Student: The target is a bacterial DUF4440 domain-containing protein.

Target sequence: MKRTPMIAALALSTVSGATAQPQTVQPRAATSTEQAVRQQDERRIRAQITADTVALRRIYADDFLGIGPTGVVRGKADVIADFTSHALTYQSITTAEVRVRVYGSTAVETGRSTMVGRDRGKAVPRENRFTRVWVMKAGRWQLVANHYSVMTSQ

Starting minibinder: MIKLLKEAPDSYLFMVRYYDRDLGGPAIEYIKYDKGDKTPEEAARDIARMMRERERERERERERRR

Modelled complex:
């Protein structure tokens, strides 16, 4: 029997440094750029679940190219058409193990995704790892590539 | 943590943050919930129940594989 994880109590600890002037480091030190990329991916996920193609058009770069869990290659127009037609639908999407590494105006996002959805009537592969590449263009982080690999032995 | 993000005519969009024991870390799940006659509060309770049931099943599977 496992309880729901308790909210970790943030203990405010005062560290008395006797040498240099104490500095308070704010806990949001994950860079604002990493957070912006993560937020764009969360917007993409929400847009896929709700089939919000207006949002998807803003998030996907015009030169986007993706490789799905079964090896199918899709460009931006293919992705938009799949959601417009409802050929691809998602009931839920879970992400975990997400890391974002920023290289100037490019960011690489990796992680694990559990997806419940259907692609042309067939269940999408449920457990996947991903790599996504984002670029800052026109004031927005835009998705230029993603690649899924199916996890078959978990 | 279960948070309602959006209500649509036939569904709710929820965000669920939890610790995933198999992954060893935090997970974020986005769920489109078909609402029927349920209020957001009823739907959130249902999601919480489903999450607990899923964790119990995962624990039983881990025990069987020992």

Tutor: Every structure and effect on binding here is computed rather than measured, judged from predicted complexes and how their interfaces score.

Student: How does the binder edit I31L fare?

Tutor: It ranks better than the start and becomes the working design. Position 31 lies on the binder's third strand, where both isoleucine and leucine rest against target S92. The partner is unchanged, so the contacts do not explain the gain. Leucine branches farther from the backbone and may simply sit more comfortably against the small serine.

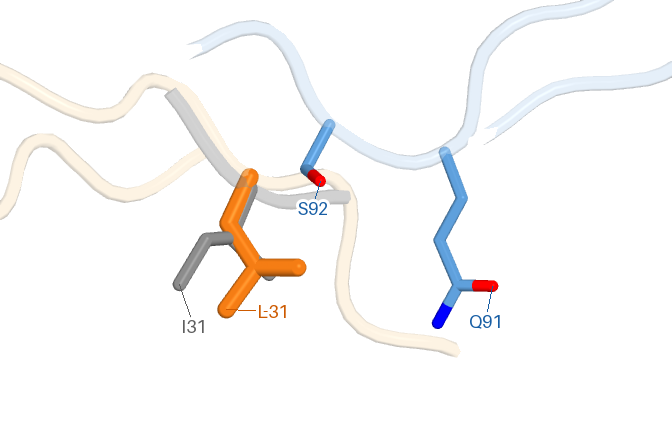
I31L beside target Q91 and S92, with the old side chain gray, the new one orange and target residues blue. Dashes in these pictures mark polar contacts in a single prediction; the text counts only contacts that most of the models share.

Student: What about R17E/R49K?

Tutor: This mutant is inferior by the score, so the working design stays. Binder position 17, on the second strand, and position 49, in the helix, have no steady contact with the target before or after. Elsewhere, binder Y30 loses a hydrogen bond to target E42, but that need not be the cause, and neither edit can be blamed individually.

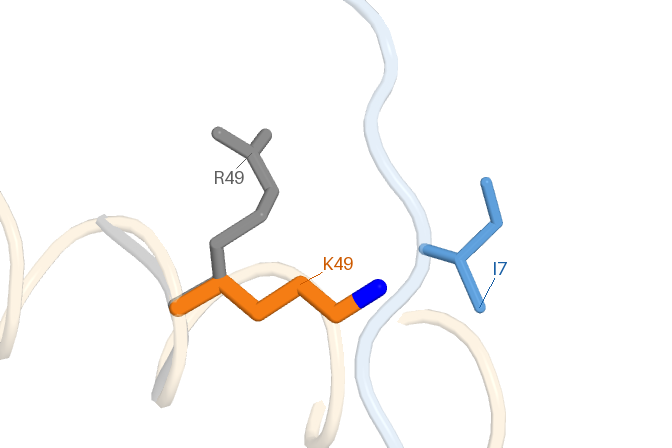
R49K with target I7, the old binder overlaid on the new pose.

Student: What does K32Y do?

Tutor: It ranks far worse and is discarded. Binder K32, on the third strand, makes a backbone-to-backbone hydrogen bond with target Q91, and in the starting design it also lies against target I49. With tyrosine, the binder cannot be placed with confidence. Tyrosine has the same backbone groups, so the side chain is the likely problem: a broad ring may not fit where a slender, charged lysine does.

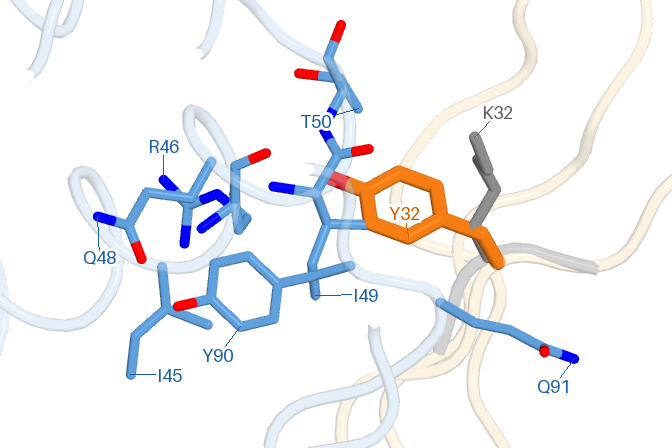
K32Y overlaid on the earlier design's pose, with target I45, R46, Q48, I49, T50, Y90 and Q91.

Student: And L31F?

Tutor: Phenylalanine ranks worse, and leucine is retained. The ring keeps leucine's contact with target S92 and reaches target Q91, which binder K32 now also presses against. Touching more of the target is therefore no guarantee of a better design, and these contacts leave the decline unexplained.

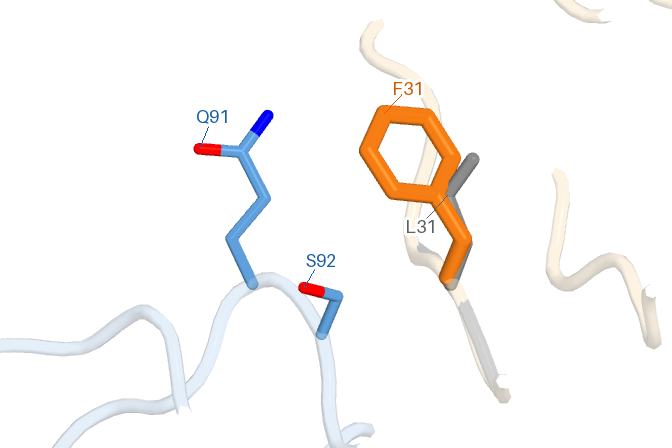
L31F beside target Q91 and S92.

Student: How does K32T compare?

Tutor: By the score it is far inferior, so lysine stays. The pose with a backbone bond from binder position 32 to target Q91 gives way to an uncertain one. Threonine is small and generally suits strands, so bulk alone cannot explain both substitutions here. Lysine's flexible reach, its positive charge or both may matter.

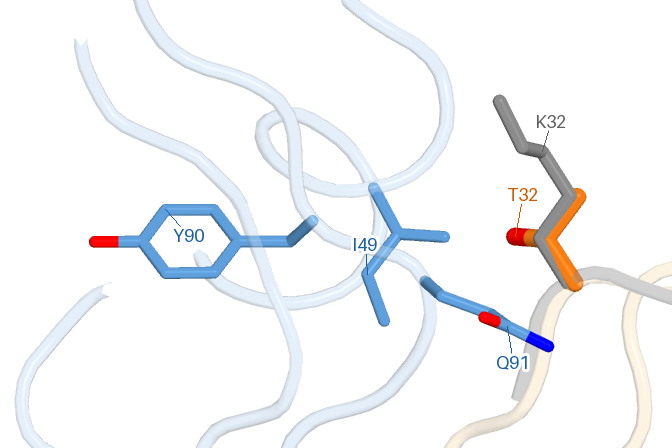
K32T overlaid on the earlier design's pose, with target I49, Y90 and Q91.

Student: What happens with L5Q/R17E?

Tutor: The pair is superior by the score, and both edits enter the working design. On the binder's first strand, L5 lies against R46 of a target helix, whereas Q5 only grazes it. A polar amide may suit the surroundings of that charged arginine better than leucine does. Binder position 17 still has no steady target partner. R17E has now appeared in both a worse and a better mutant, never alone, so its own effect is unknown.

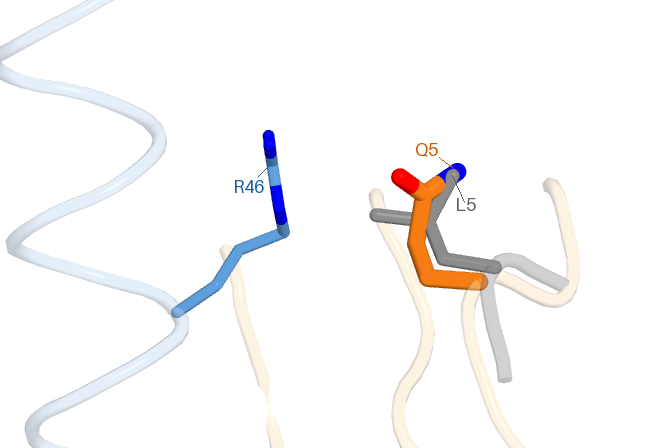
L5Q beside target R46.

Student: Where does L23I rank?

Tutor: It ranks better and is carried forward. In a binder loop, L23 leans on target R112, and I23 keeps that contact while adding target E97. Both partners are charged, but their side chains have hydrocarbon stretches that a nonpolar group can cover. Isoleucine's shape plausibly fits those stretches better.

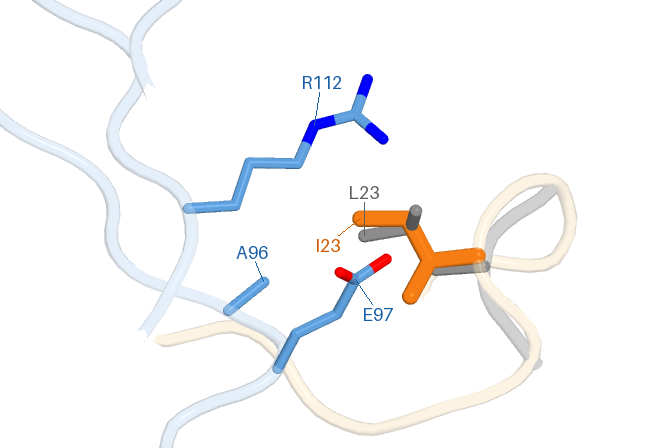
L23I with target A96, E97 and R112, the old binder overlaid on the new pose.

Student: What comes of L13Q/I23Q?

Tutor: This mutant ranks far worse, and neither edit is kept. In the working design, L13 on the second strand nestles against target R46 and I49, while binder I23 meets target E97 and R112. With both changed, no reliable pose emerges. Making these nonpolar contacts polar may be the reason, though the pair cannot show which edit matters more.

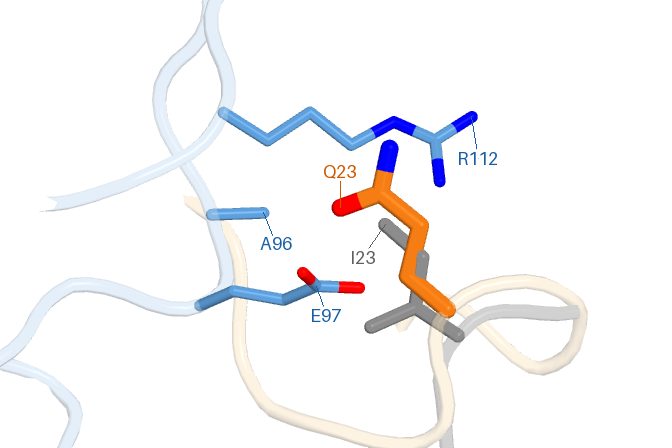
I23Q in the double mutant, overlaid on the earlier design's pose, with target A96, E97 and R112.

Student: And I23Q alone?

Tutor: It is inferior by the score, so I23 remains. Glutamine still lies against target E97 and R112, which suggests that isoleucine's shape and nonpolar surface count beyond merely reaching them. The loss is smaller than with L13Q/I23Q, implying that L13Q does substantial harm, at least alongside I23Q. Leucine is probably the better match for the hydrophobic target I49.

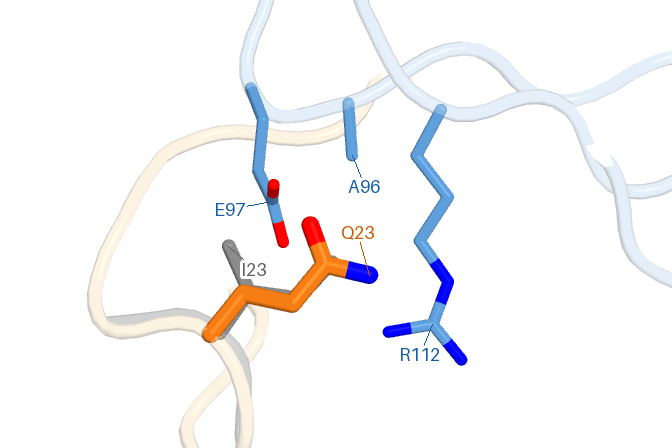
I23Q with target A96, E97 and R112, the old binder overlaid on the new pose.

Student: What is the effect of K6Q?

Tutor: The ranking is about the same, and the edit is not adopted. K6, on the binder's first strand, only brushes target T50, and glutamine brushes target R46 and T50. Binder K32 also picks up contact with target I49. Position 6 seems too peripheral for its positive charge to count for much.

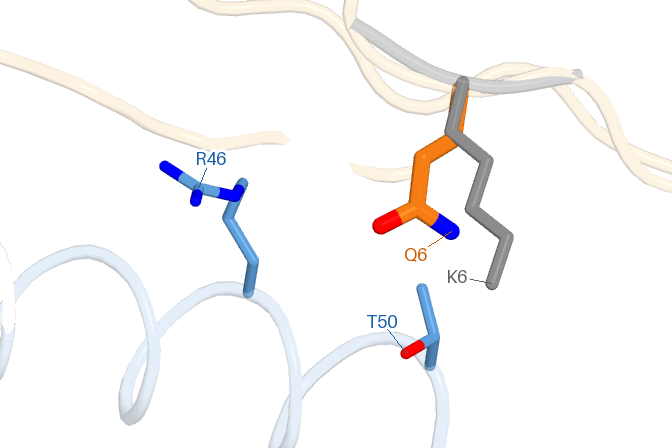
K6Q with target R46 and T50, the old binder overlaid on the new pose.

Student: How about L31Y?

Tutor: It comes out roughly level by the score, so leucine stays. Tyrosine preserves the contact with target S92 and adds packing and a hydrogen bond with target Q91. Elsewhere, binder E17 gains a salt bridge with target R3, and binder E29 a hydrogen bond to target T94. Binder K32 gains contact with target I49 but loses a backbone hydrogen bond to target Q91. Since phenylalanine ranks worse here, the hydroxyl may offset some cost of the ring, although the other changes blur that inference.

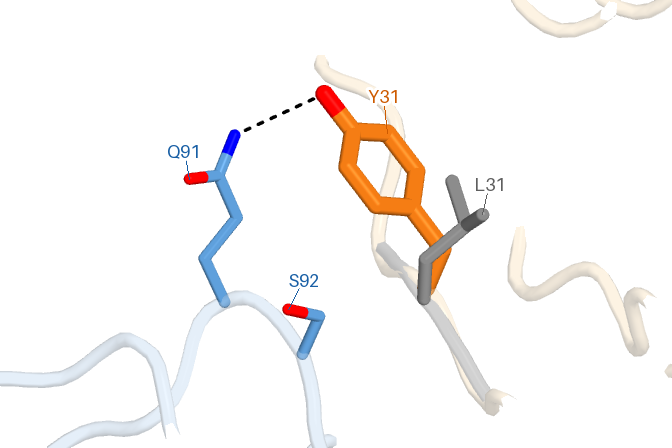
L31Y beside target Q91 and S92.

Student: What does Q5T/K32Q give?

Tutor: A mutant that is far inferior by the score and is set aside. In the working design, Q5 now rests against target R46, and the backbone of K32 hydrogen-bonds with target Q91. The mutant has no dependable pose to compare. K32Q is the stronger suspect, given the other replacements of that lysine, but Q5T may contribute.

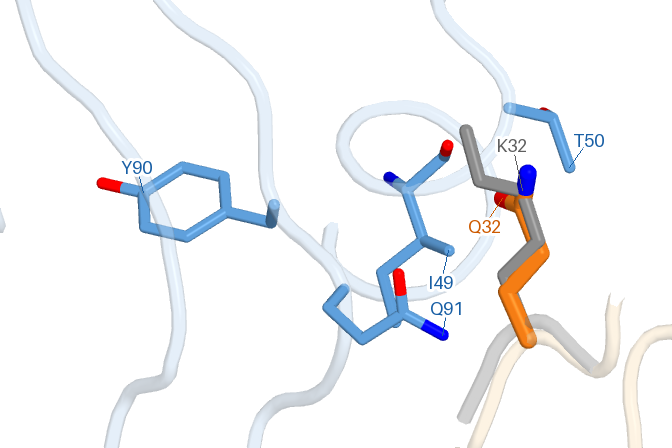
K32Q overlaid on the earlier design's pose, with target I49, T50, Y90 and Q91.

Student: How does K6D/I28V do?

Tutor: It ranks about even, leaving the working design unchanged. Aspartate gives up lysine's faint touch on target T50. On the binder's third strand, valine keeps isoleucine's backbone-to-backbone hydrogen bond with target T95. Both are beta-branched residues that favor strands, which may be why the swap is tolerated. Meanwhile, binder K32 gains contact with target I49, and binder Y30 loses its hydrogen bond to target R46.

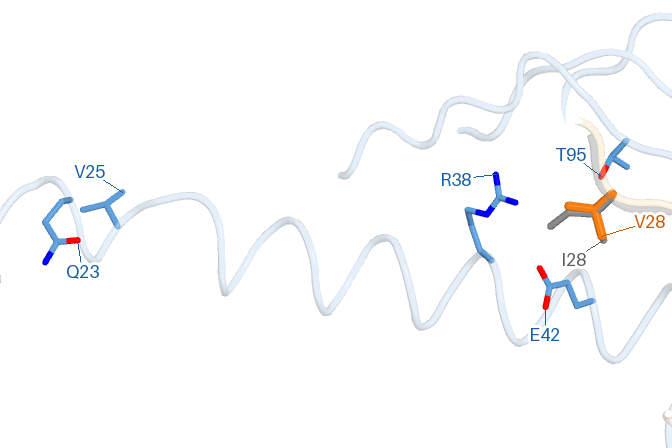
I28V with target Q23, V25, R38, E42 and T95.

Student: And K6D/Y30F?

Tutor: The score shows little difference, and neither edit is taken up. Here binder D6 skims target T50, much as lysine does. Y30, on the binder's third strand, lies against E42, I45 and R46 of the target helix, hydrogen-bonds to E42 and R46, and pairs its backbone with target I93. Phenylalanine keeps the packing and backbone pairing but loses the bonds to E42 and R46, while binder K32 gains contact with target I49. The hydroxyl appears dispensable, at least in this combination.

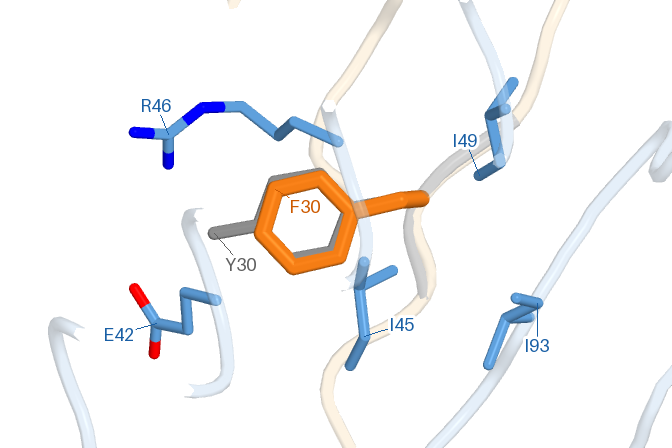
Y30F with target E42, I45, R46, I49 and I93.

Student: What about A27H/Y30Q?

Tutor: That combination ranks far worse and is dropped. Beforehand, A27 on the binder's third strand lightly touches target T94, T95 and A96, and binder Y30 sits against the target helix. Afterward, the binder's placement is uncertain. Losing the aromatic surface against target I45 could be responsible, as could crowding from histidine, and this mutant does not separate them.

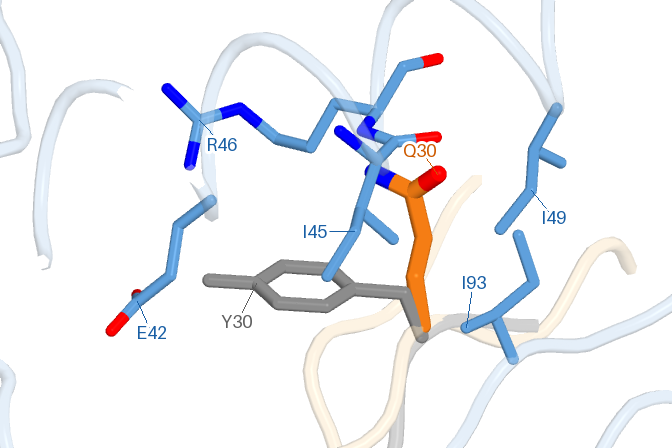
Y30Q overlaid on the earlier design's pose, with target E42, I45, R46, I49 and I93.

Student: How does A27V turn out?

Tutor: Valine is inferior by the score, so alanine is kept. It makes the same glancing contacts with target T94, T95 and A96, but the pose shifts, bringing binder I23 against target A96 and binder P26 against target I7. One reading is that extra bulk beside the target strand nudges the binder into a less favorable position.

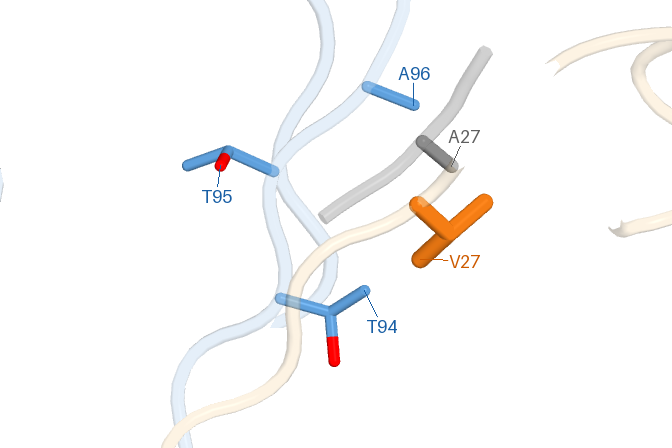
A27V beside target T94, T95 and A96.

Student: What happens with Y30L?

Tutor: It ranks worse, and tyrosine remains. Leucine retains the backbone bond with target I93 and the packing against target I45 and R46. It loses the packing against target E42, along with the hydrogen bonds to E42 and R46. Phenylalanine also lacks those bonds, yet its mutant holds level, so the missing broad ring is the likelier cause.

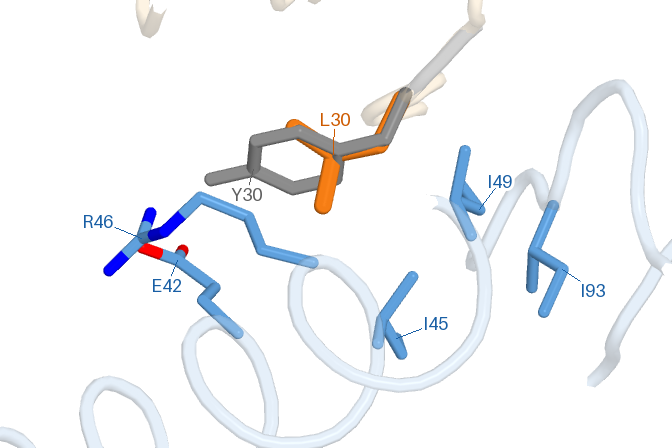
Y30L with target E42, I45, R46, I49 and I93.

Student: Which design is best overall?

Tutor: The working design carrying L5Q/R17E/L23I/I31L. It ranks far better than the start, and its interface is predicted with confidence.

Final sequence: MIKLQKEAPDSYLFMVEYYDRDIGGPAIEYLKYDKGDKTPEEAARDIARMMRERERERERERERRR

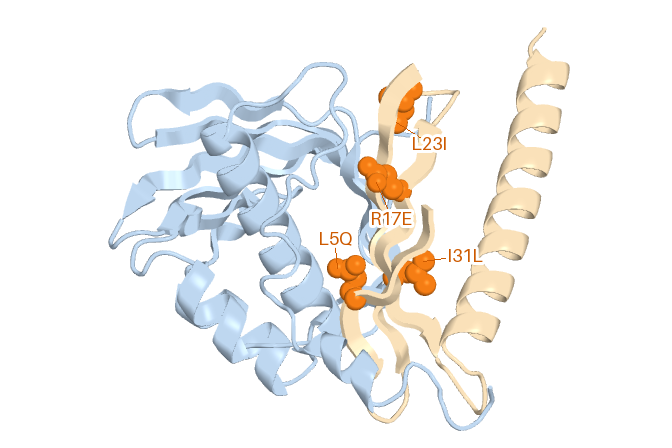
The whole final complex, with the target pale blue, the binder pale orange and side chains that differ from the start as orange spheres.

Student: What does this target want from a binder?

Tutor: The predictions favor a binder strand paired with the target's strand, through backbone bonds from binder positions 28, 30 and 32 to target T95, I93 and Q91. Along that binder strand they favor a small alanine at 27, isoleucine or valine at 28, an aromatic ring at 30 against target E42, I45 and R46, and lysine at 32. Binder E29 rests on target T94, though no edit tests it. At binder position 31, leucine suits target S92, with tyrosine about equal.

Around the strand, they favor leucine at binder position 13 against target R46 and I49, and isoleucine at 23 against target E97 and R112. Binder Q5, beside target R46, is favored together with binder E17, while position 6 appears tolerant.

The predictions argue most strongly against replacing binder K32 and against the pairs L13Q/I23Q and A27H/Y30Q. They also disfavor glutamine at 23, valine at 27, leucine at 30 and phenylalanine at 31, even where the replacement brings extra contacts.